# Mutating a nanobody against ribosomal protein uL29

The target was uL29, a protein of the large ribosomal subunit, from Thermoprotei. The site lay mostly on helices near the two ends of its sequence.

Target sequence: MKADEIRKMNVEERLKKLEELRLELAKLRLQAKMGLLKDTARVKNIRRDIARILTVMNEERRKVKVKT

Starting nanobody: EVQLVESGGGVVQPGGSLRLSCAASGFTIRYANMYWYRQAAGIERELIASIDYDGDTDYADSVKGRFTISRDNSENTMYLQMNSLRAEDTGLYYCVKVNYRSNSGGELILEKHWGQGTLVTVSS

A model of the two together, with the target as the first chain:
């Protein structure tokens, strides 16, 4: 996901997406520990998406405090 | 449909305590930023307390040390514990859900959903 796509999502939608991504990452990490993981690029992509969502949310959290 | 129903308001003497409740439906309070506002007669609504999705709290200086915001995610309910009440605390107290995103120009767009309010009267 690109940062611009994330900015268009509201906070509630982002938090639900984070929960989905974190659950998927946990499943893939377990598969890797068992020697069953084939798609290592998916792990990298999930980690990147999580980091981007958290960065956008941190940026906007500061702005919300000013505007509320 | 988002609905917020405040309760717990009433008449209390100075120095007294009240606990306000905000029952939420149509969304999960765990994913929300939740605010308490109050409005006294003849003045603008005042943000007095907030709890964000991470559980971080913030308070207006006028209520710090006297009021405590909290939530119970399992009951989908937010609370405001009000201690050491003063006449200046009299007003209509609103529960507010705040959601936000950025528009294409980088501006923050806030979406607020308000409850109907619960009246708190502090009088001798």

Every structure and binding effect here was computed, and none was measured. Numbering is sequential along each chain, with no antibody scheme. Each candidate added mutations to the incumbent, the best nanobody so far.

In the starting model, CDR1 met target L15, K16 and E19, while three CDR2 aspartates surrounded target R61. CDR3 reached across target R7 to E12 and E60 to K67.

## I109Y

All told, I109Y was predicted to bind more weakly, and the start remained the incumbent. I109 in CDR3 had no consistent target contact and the variant could not be placed reliably, so contacts did not explain the loss.

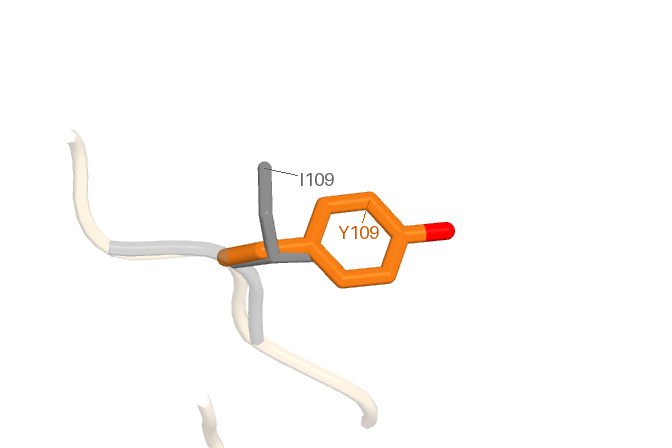
I109Y, with no target residue near enough to draw; close-ups show old side chains gray, new ones orange and target residues blue. These views use one predicted model apiece and draw its polar contacts as dashes; a bond that most other predictions lack is treated as absent in the text.

## Y31W and L108T

Y31W with L108T bound more weakly than the incumbent in the model and was dropped. Y31 in CDR1 had rested against target L15 and K16 and hydrogen-bonded to E19. L108 in CDR3 had covered target E60, K63, V64 and K67. No dependable complex emerged, and losing either the hydroxyl or the leucine's nonpolar bulk could have been responsible.

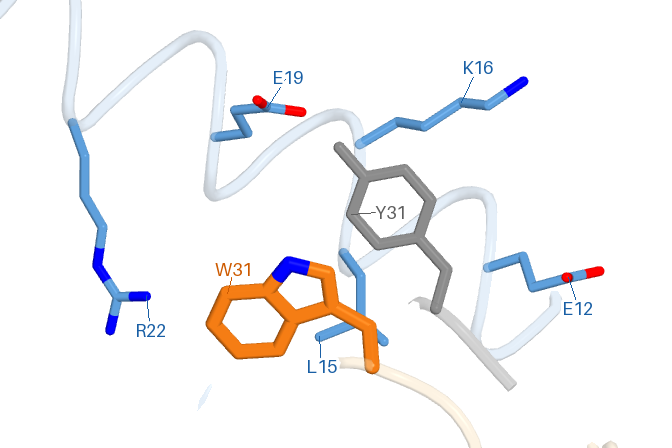
Y31W beside target L15, K16 and E19.

## R30Q and S102N

R30Q with S102N appeared to compromise predicted binding and was discarded. R30 in CDR1 had formed a salt bridge with target E19, which neutral glutamine cannot do. S102 in CDR3 had hydrogen-bonded to target E60 and, backbone to backbone, to R7. The variant's placement was uncertain, and neither mutation was tested alone.

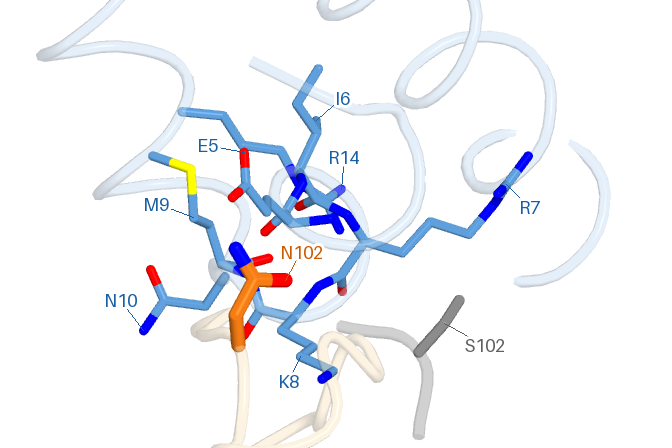
S102N, overlaid on the earlier pose, near target R7, K8 and R14.

## T28H and S102W

The T28H, S102W candidate was expected to lose affinity and was set aside. T28 in CDR1 had only grazed target E12, whereas S102 sat against target R7. Tryptophan may have been too bulky there, but no trustworthy geometry was available to check this.

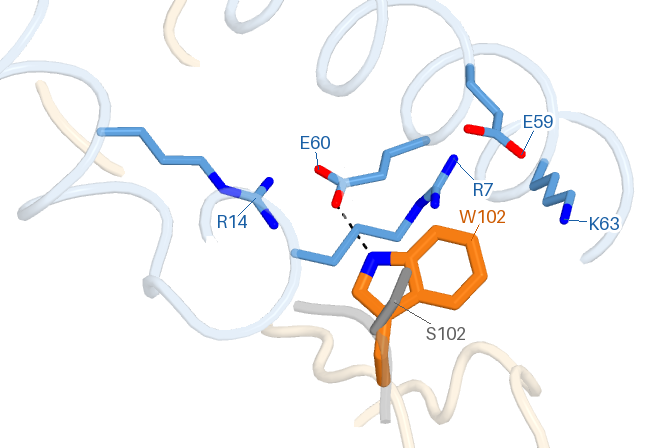
S102W near target R7, R14 and E60.

## R101L

R101L performed worse than the incumbent in the prediction and was rejected. R101 in CDR3 had lain against target K8 and N10, and with leucine the nanobody found no convincing position. A branched, purely nonpolar side chain may have suited this polar spot poorly.

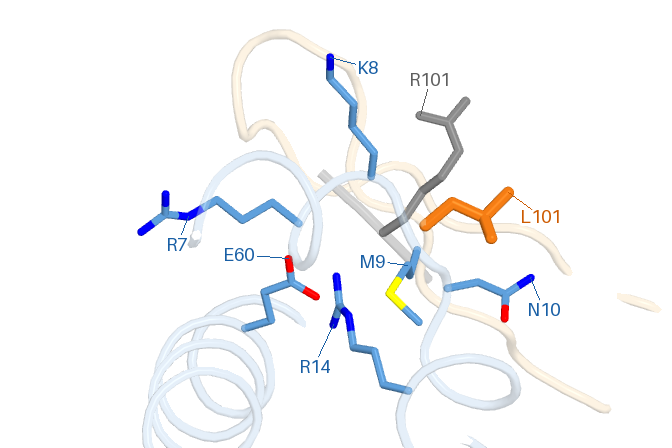
R101L, overlaid on the earlier pose, near target K8 and N10.

## Y31N and Y100S

Overall, Y31N with Y100S was predicted to bind more weakly and was dropped. Y100 in CDR3 had spanned target V11, E60 and V64, while Y31 covered target L15 and K16. The new complex was poorly defined, plausibly because removing two rings cost too much contact surface.

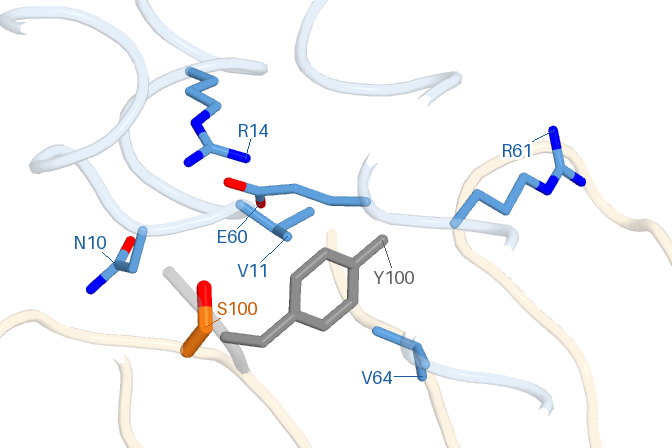
Y100S, overlaid on the earlier pose, near target V11, E60 and V64.

## L108S

Next to the incumbent, still the starting design, L108S was modelled as the weaker binder. Its docking was unreliable, but small, polar serine probably could not replace leucine against target V64 and the aliphatic stems of K63 and K67.

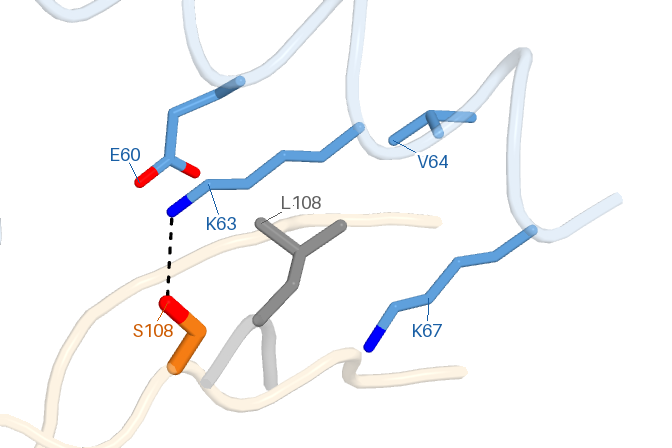
L108S beside target E60, K63, V64 and K67.

## D52W and R101Y

D52W with R101Y appeared to boost predicted binding greatly, and this candidate became the incumbent. In CDR2, position 52 traded a salt bridge with target R61 for a broad ring lying against R61, V64 and K65. Y101 kept contact with target N10 but not K8.

Binder D56 and D58 gained salt bridges to target K65, and framework Y37 hydrogen-bonded to the backbone of target T68. Meanwhile, binder Y53 let go of target V11, and S102 and L108 lost contacts with target E60.

Arginine and lysine have long carbon stems, so a ring covering them while acids engage their tips is a plausible explanation. Neither mutation was isolated, however, so the credit belongs to the pair.

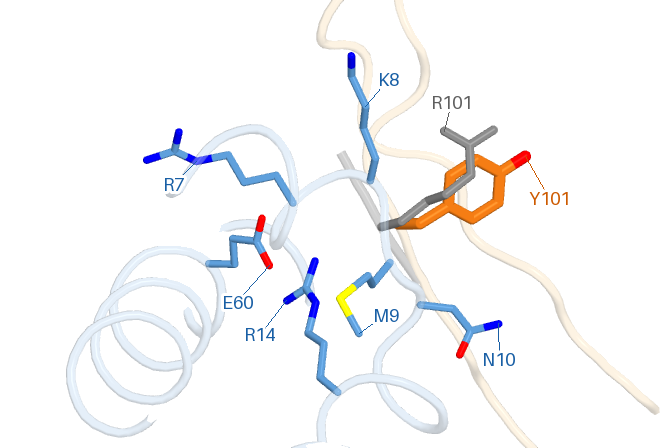
R101Y near target K8 and N10.

## N33W

N33W was expected to lose a great deal of affinity and was discarded. N33 in CDR1 had merely brushed target V11, whereas tryptophan reached target V64, K65 and T68. In exchange, binder W52 lost target K65, and framework Y37 and L47 lost target T68. The new ring seemed to compete for surface that was already in use.

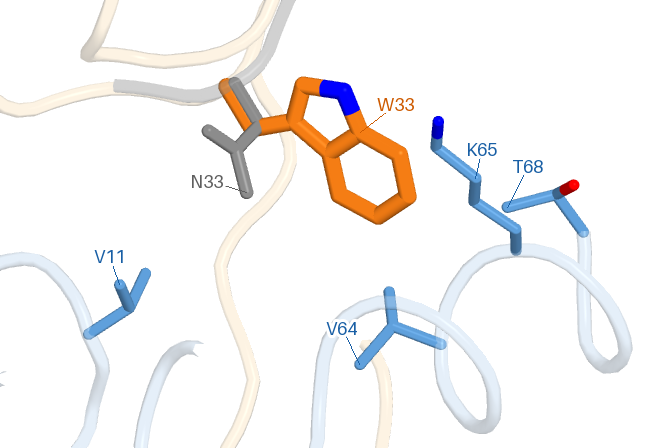
N33W near target V11, V64, K65 and T68.

## D54E

D54E fared worse than the incumbent in the model and was not kept. This CDR2 position retained its salt bridge to target R61, and binder N99 gained contact with target E12, but binder D56 lost its bridge to target K65. The extra methylene may have disturbed the acidic cluster.

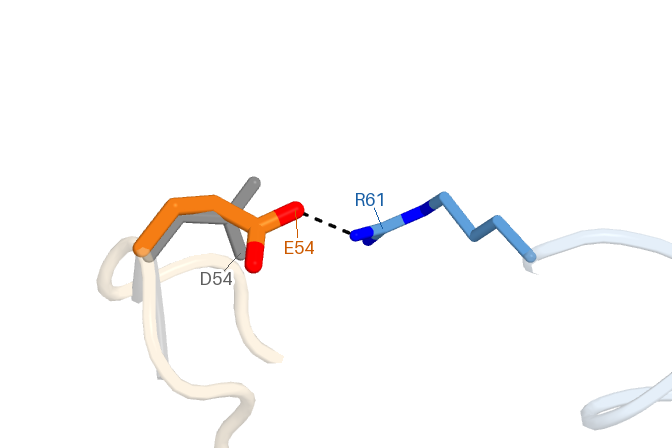
D54E beside target R61.

## Y53F

All told, Y53F was predicted to bind about the same, so the incumbent stayed. Phenylalanine preserved this CDR2 position's packing against target L15 and M57 but gave up the hydrogen bond to R61. That suggested the hydroxyl contributed little.

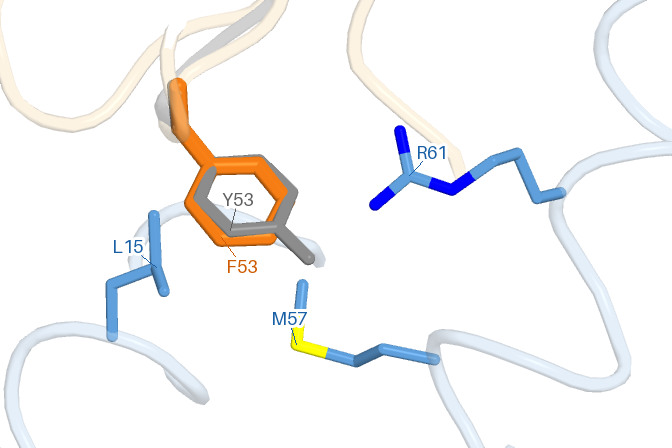
Y53F beside target L15, M57 and R61.

## Y101E and L108F

Compared with the incumbent, Y101E with L108F was modelled as far weaker and was rejected. Y101 had touched target N10, and L108 had leaned on target K63, V64 and K67. With no credible arrangement for the variant, the effects of the new charge and the bulkier ring could not be separated.

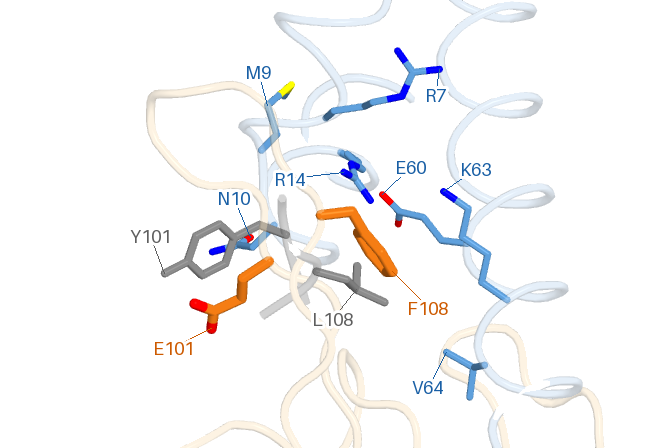
Y101E and L108F with target N10, E60, K63 and V64.

## N99D

N99D appeared to improve predicted binding and joined D52W and R101Y in the incumbent. In CDR3, D99 still lay against target N10 and hydrogen-bonded to the V11 backbone, but the bonds to N10 and the E12 backbone disappeared. Binder K97 also lost its salt bridge to target E12, Y100 its backbone bond to target V11, and Y101 its contact with target N10.

These losses did not explain the gain. One possibility is that a carboxylate suited the exposed backbone NH at the start of the target helix.

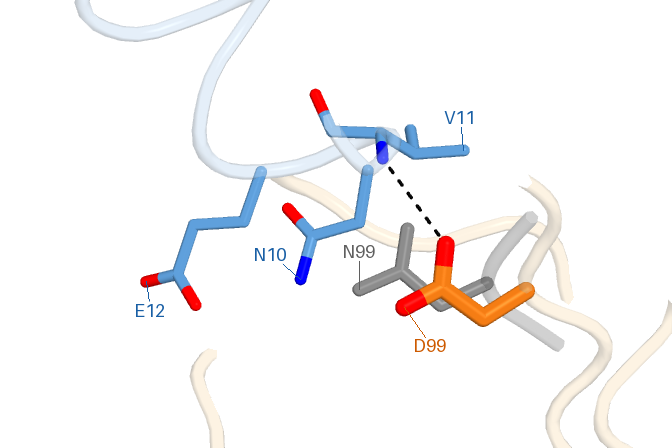
N99D beside target N10, V11 and E12.

## Y31N and D56G

Y31N with D56G was expected to lose much of the incumbent's affinity and was dropped. Y31 had contacted target E12, L15, K16 and E19, while asparagine reached only L15. Glycine removed the D56 salt bridges to target R61 and K65. Either loss could have outweighed the contacts that binder L108 gained with target K63 and K67.

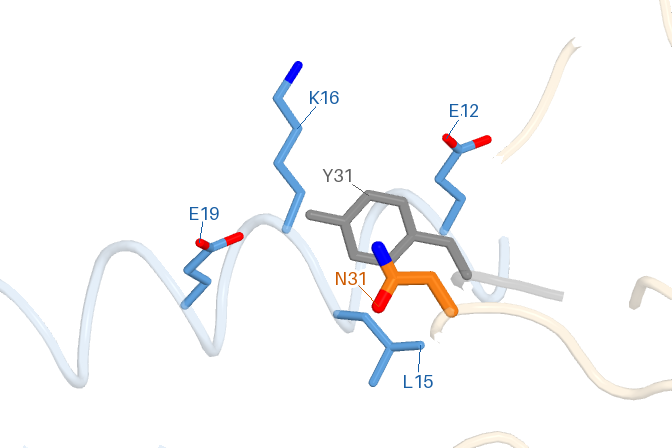
Y31N beside target E12, L15, K16 and E19.

## D54N

D54N performed worse than the incumbent in the prediction and was set aside. The neutral amide hardly reached target R61, its former salt-bridge partner. Binder D56 also lost its bridge to target K65 and D99 its packing with target N10, although L108 gained target K63. Together with D54E, this suggested that both charge and length mattered.

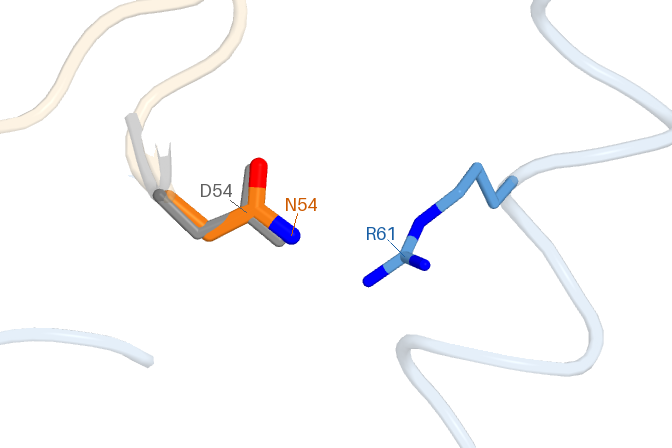
D54N beside target R61.

## Y100D

On balance, Y100D was predicted to bind about as well as the incumbent and was not adopted. Aspartate kept contact with target V64 and formed a salt bridge to R14, but left V11 and sat near the like-charged E60. Binder L108 and L110 gained target K63 and V64 respectively, while D58 lost its bridge to target K65. The changes apparently cancelled out.

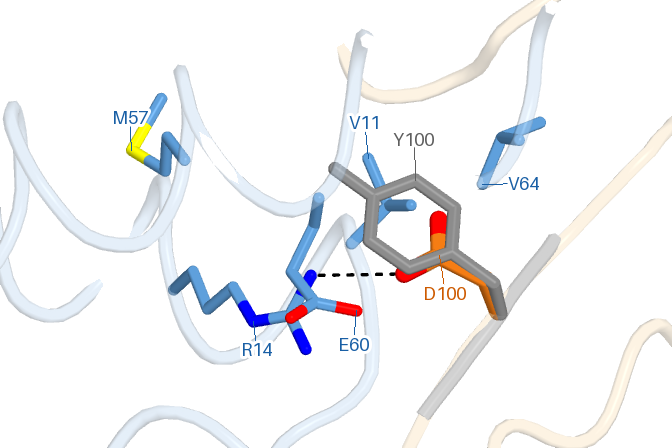
Y100D near target V11, R14, E60 and V64.

## N33Y and K112D

Against the incumbent, N33Y with K112D was computed to bind far more weakly and was discarded. N33 had only skimmed target V11, as K112 in CDR3 had target K67. No reliable complex was obtained. Crowding at position 33 would fit the N33W result, but the charge reversal could also have contributed.

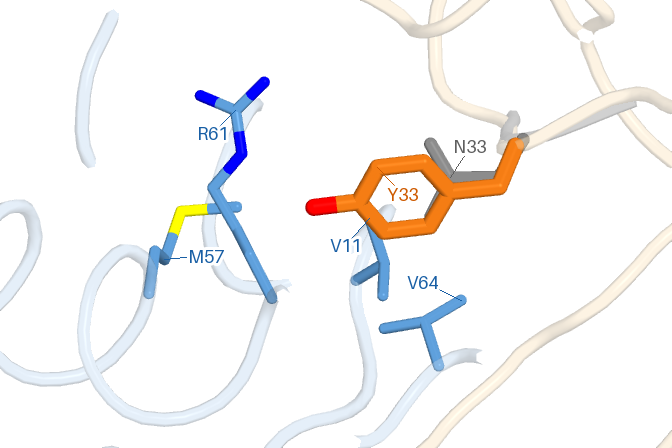
N33Y near target V11, M57, R61 and V64.

## Y53E

Y53E was expected to lose affinity sharply, and the incumbent stood. Its binding geometry was unresolved. Since phenylalanine had been tolerated, the likely problem was replacing a ring against nonpolar target L15 and M57 with a charge.

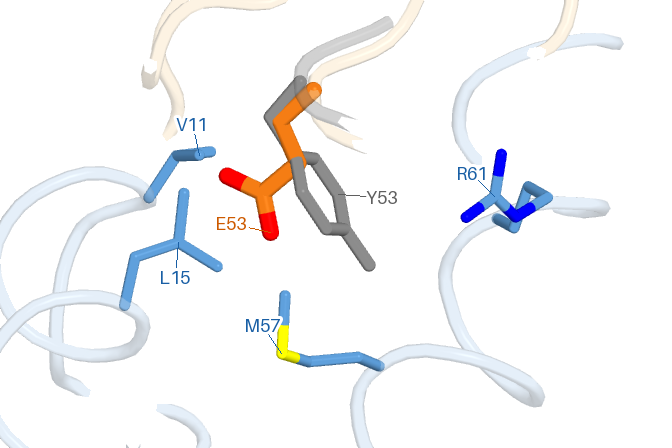
Y53E, overlaid on the earlier pose, near target L15, M57 and R61.

## The final design and what the target favored

The best design carried D52W, N99D and R101Y. It had a confidently modelled interface and was predicted to bind far better than the start.

Final sequence: EVQLVESGGGVVQPGGSLRLSCAASGFTIRYANMYWYRQAAGIERELIASIWYDGDTDYADSVKGRFTISRDNSENTMYLQMNSLRAEDTGLYYCVKVDYYSNSGGELILEKHWGQGTLVTVSS

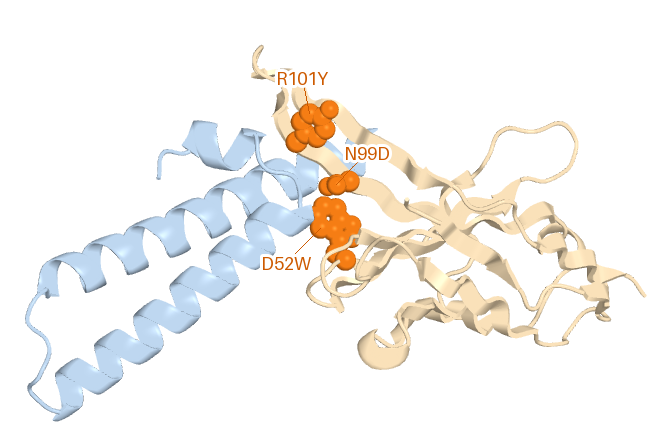
The final complex, with the target pale blue, the binder pale orange and the mutated side chains as orange spheres.

The predictions favored a CDR2 that combined rings with acids: W52 over target R61, V64 and K65, tyrosine or phenylalanine at 53 against target L15 and M57, and aspartates at 54, 56 and 58 facing target R61 and K65. W52 was supported only in combination with Y101.

In CDR3, they favored aspartate at 99 beside the target V11 backbone and leucine at 108, while position 100 accepted tyrosine or aspartate. Binder R30 and Y31 at target E19, and S102 at target R7, looked worth keeping, though that evidence came from paired mutations.

They disfavored large rings at binder position 33, glutamate at 53, a longer or neutral replacement for D54, leucine at 101, serine at 108 and tyrosine at 109.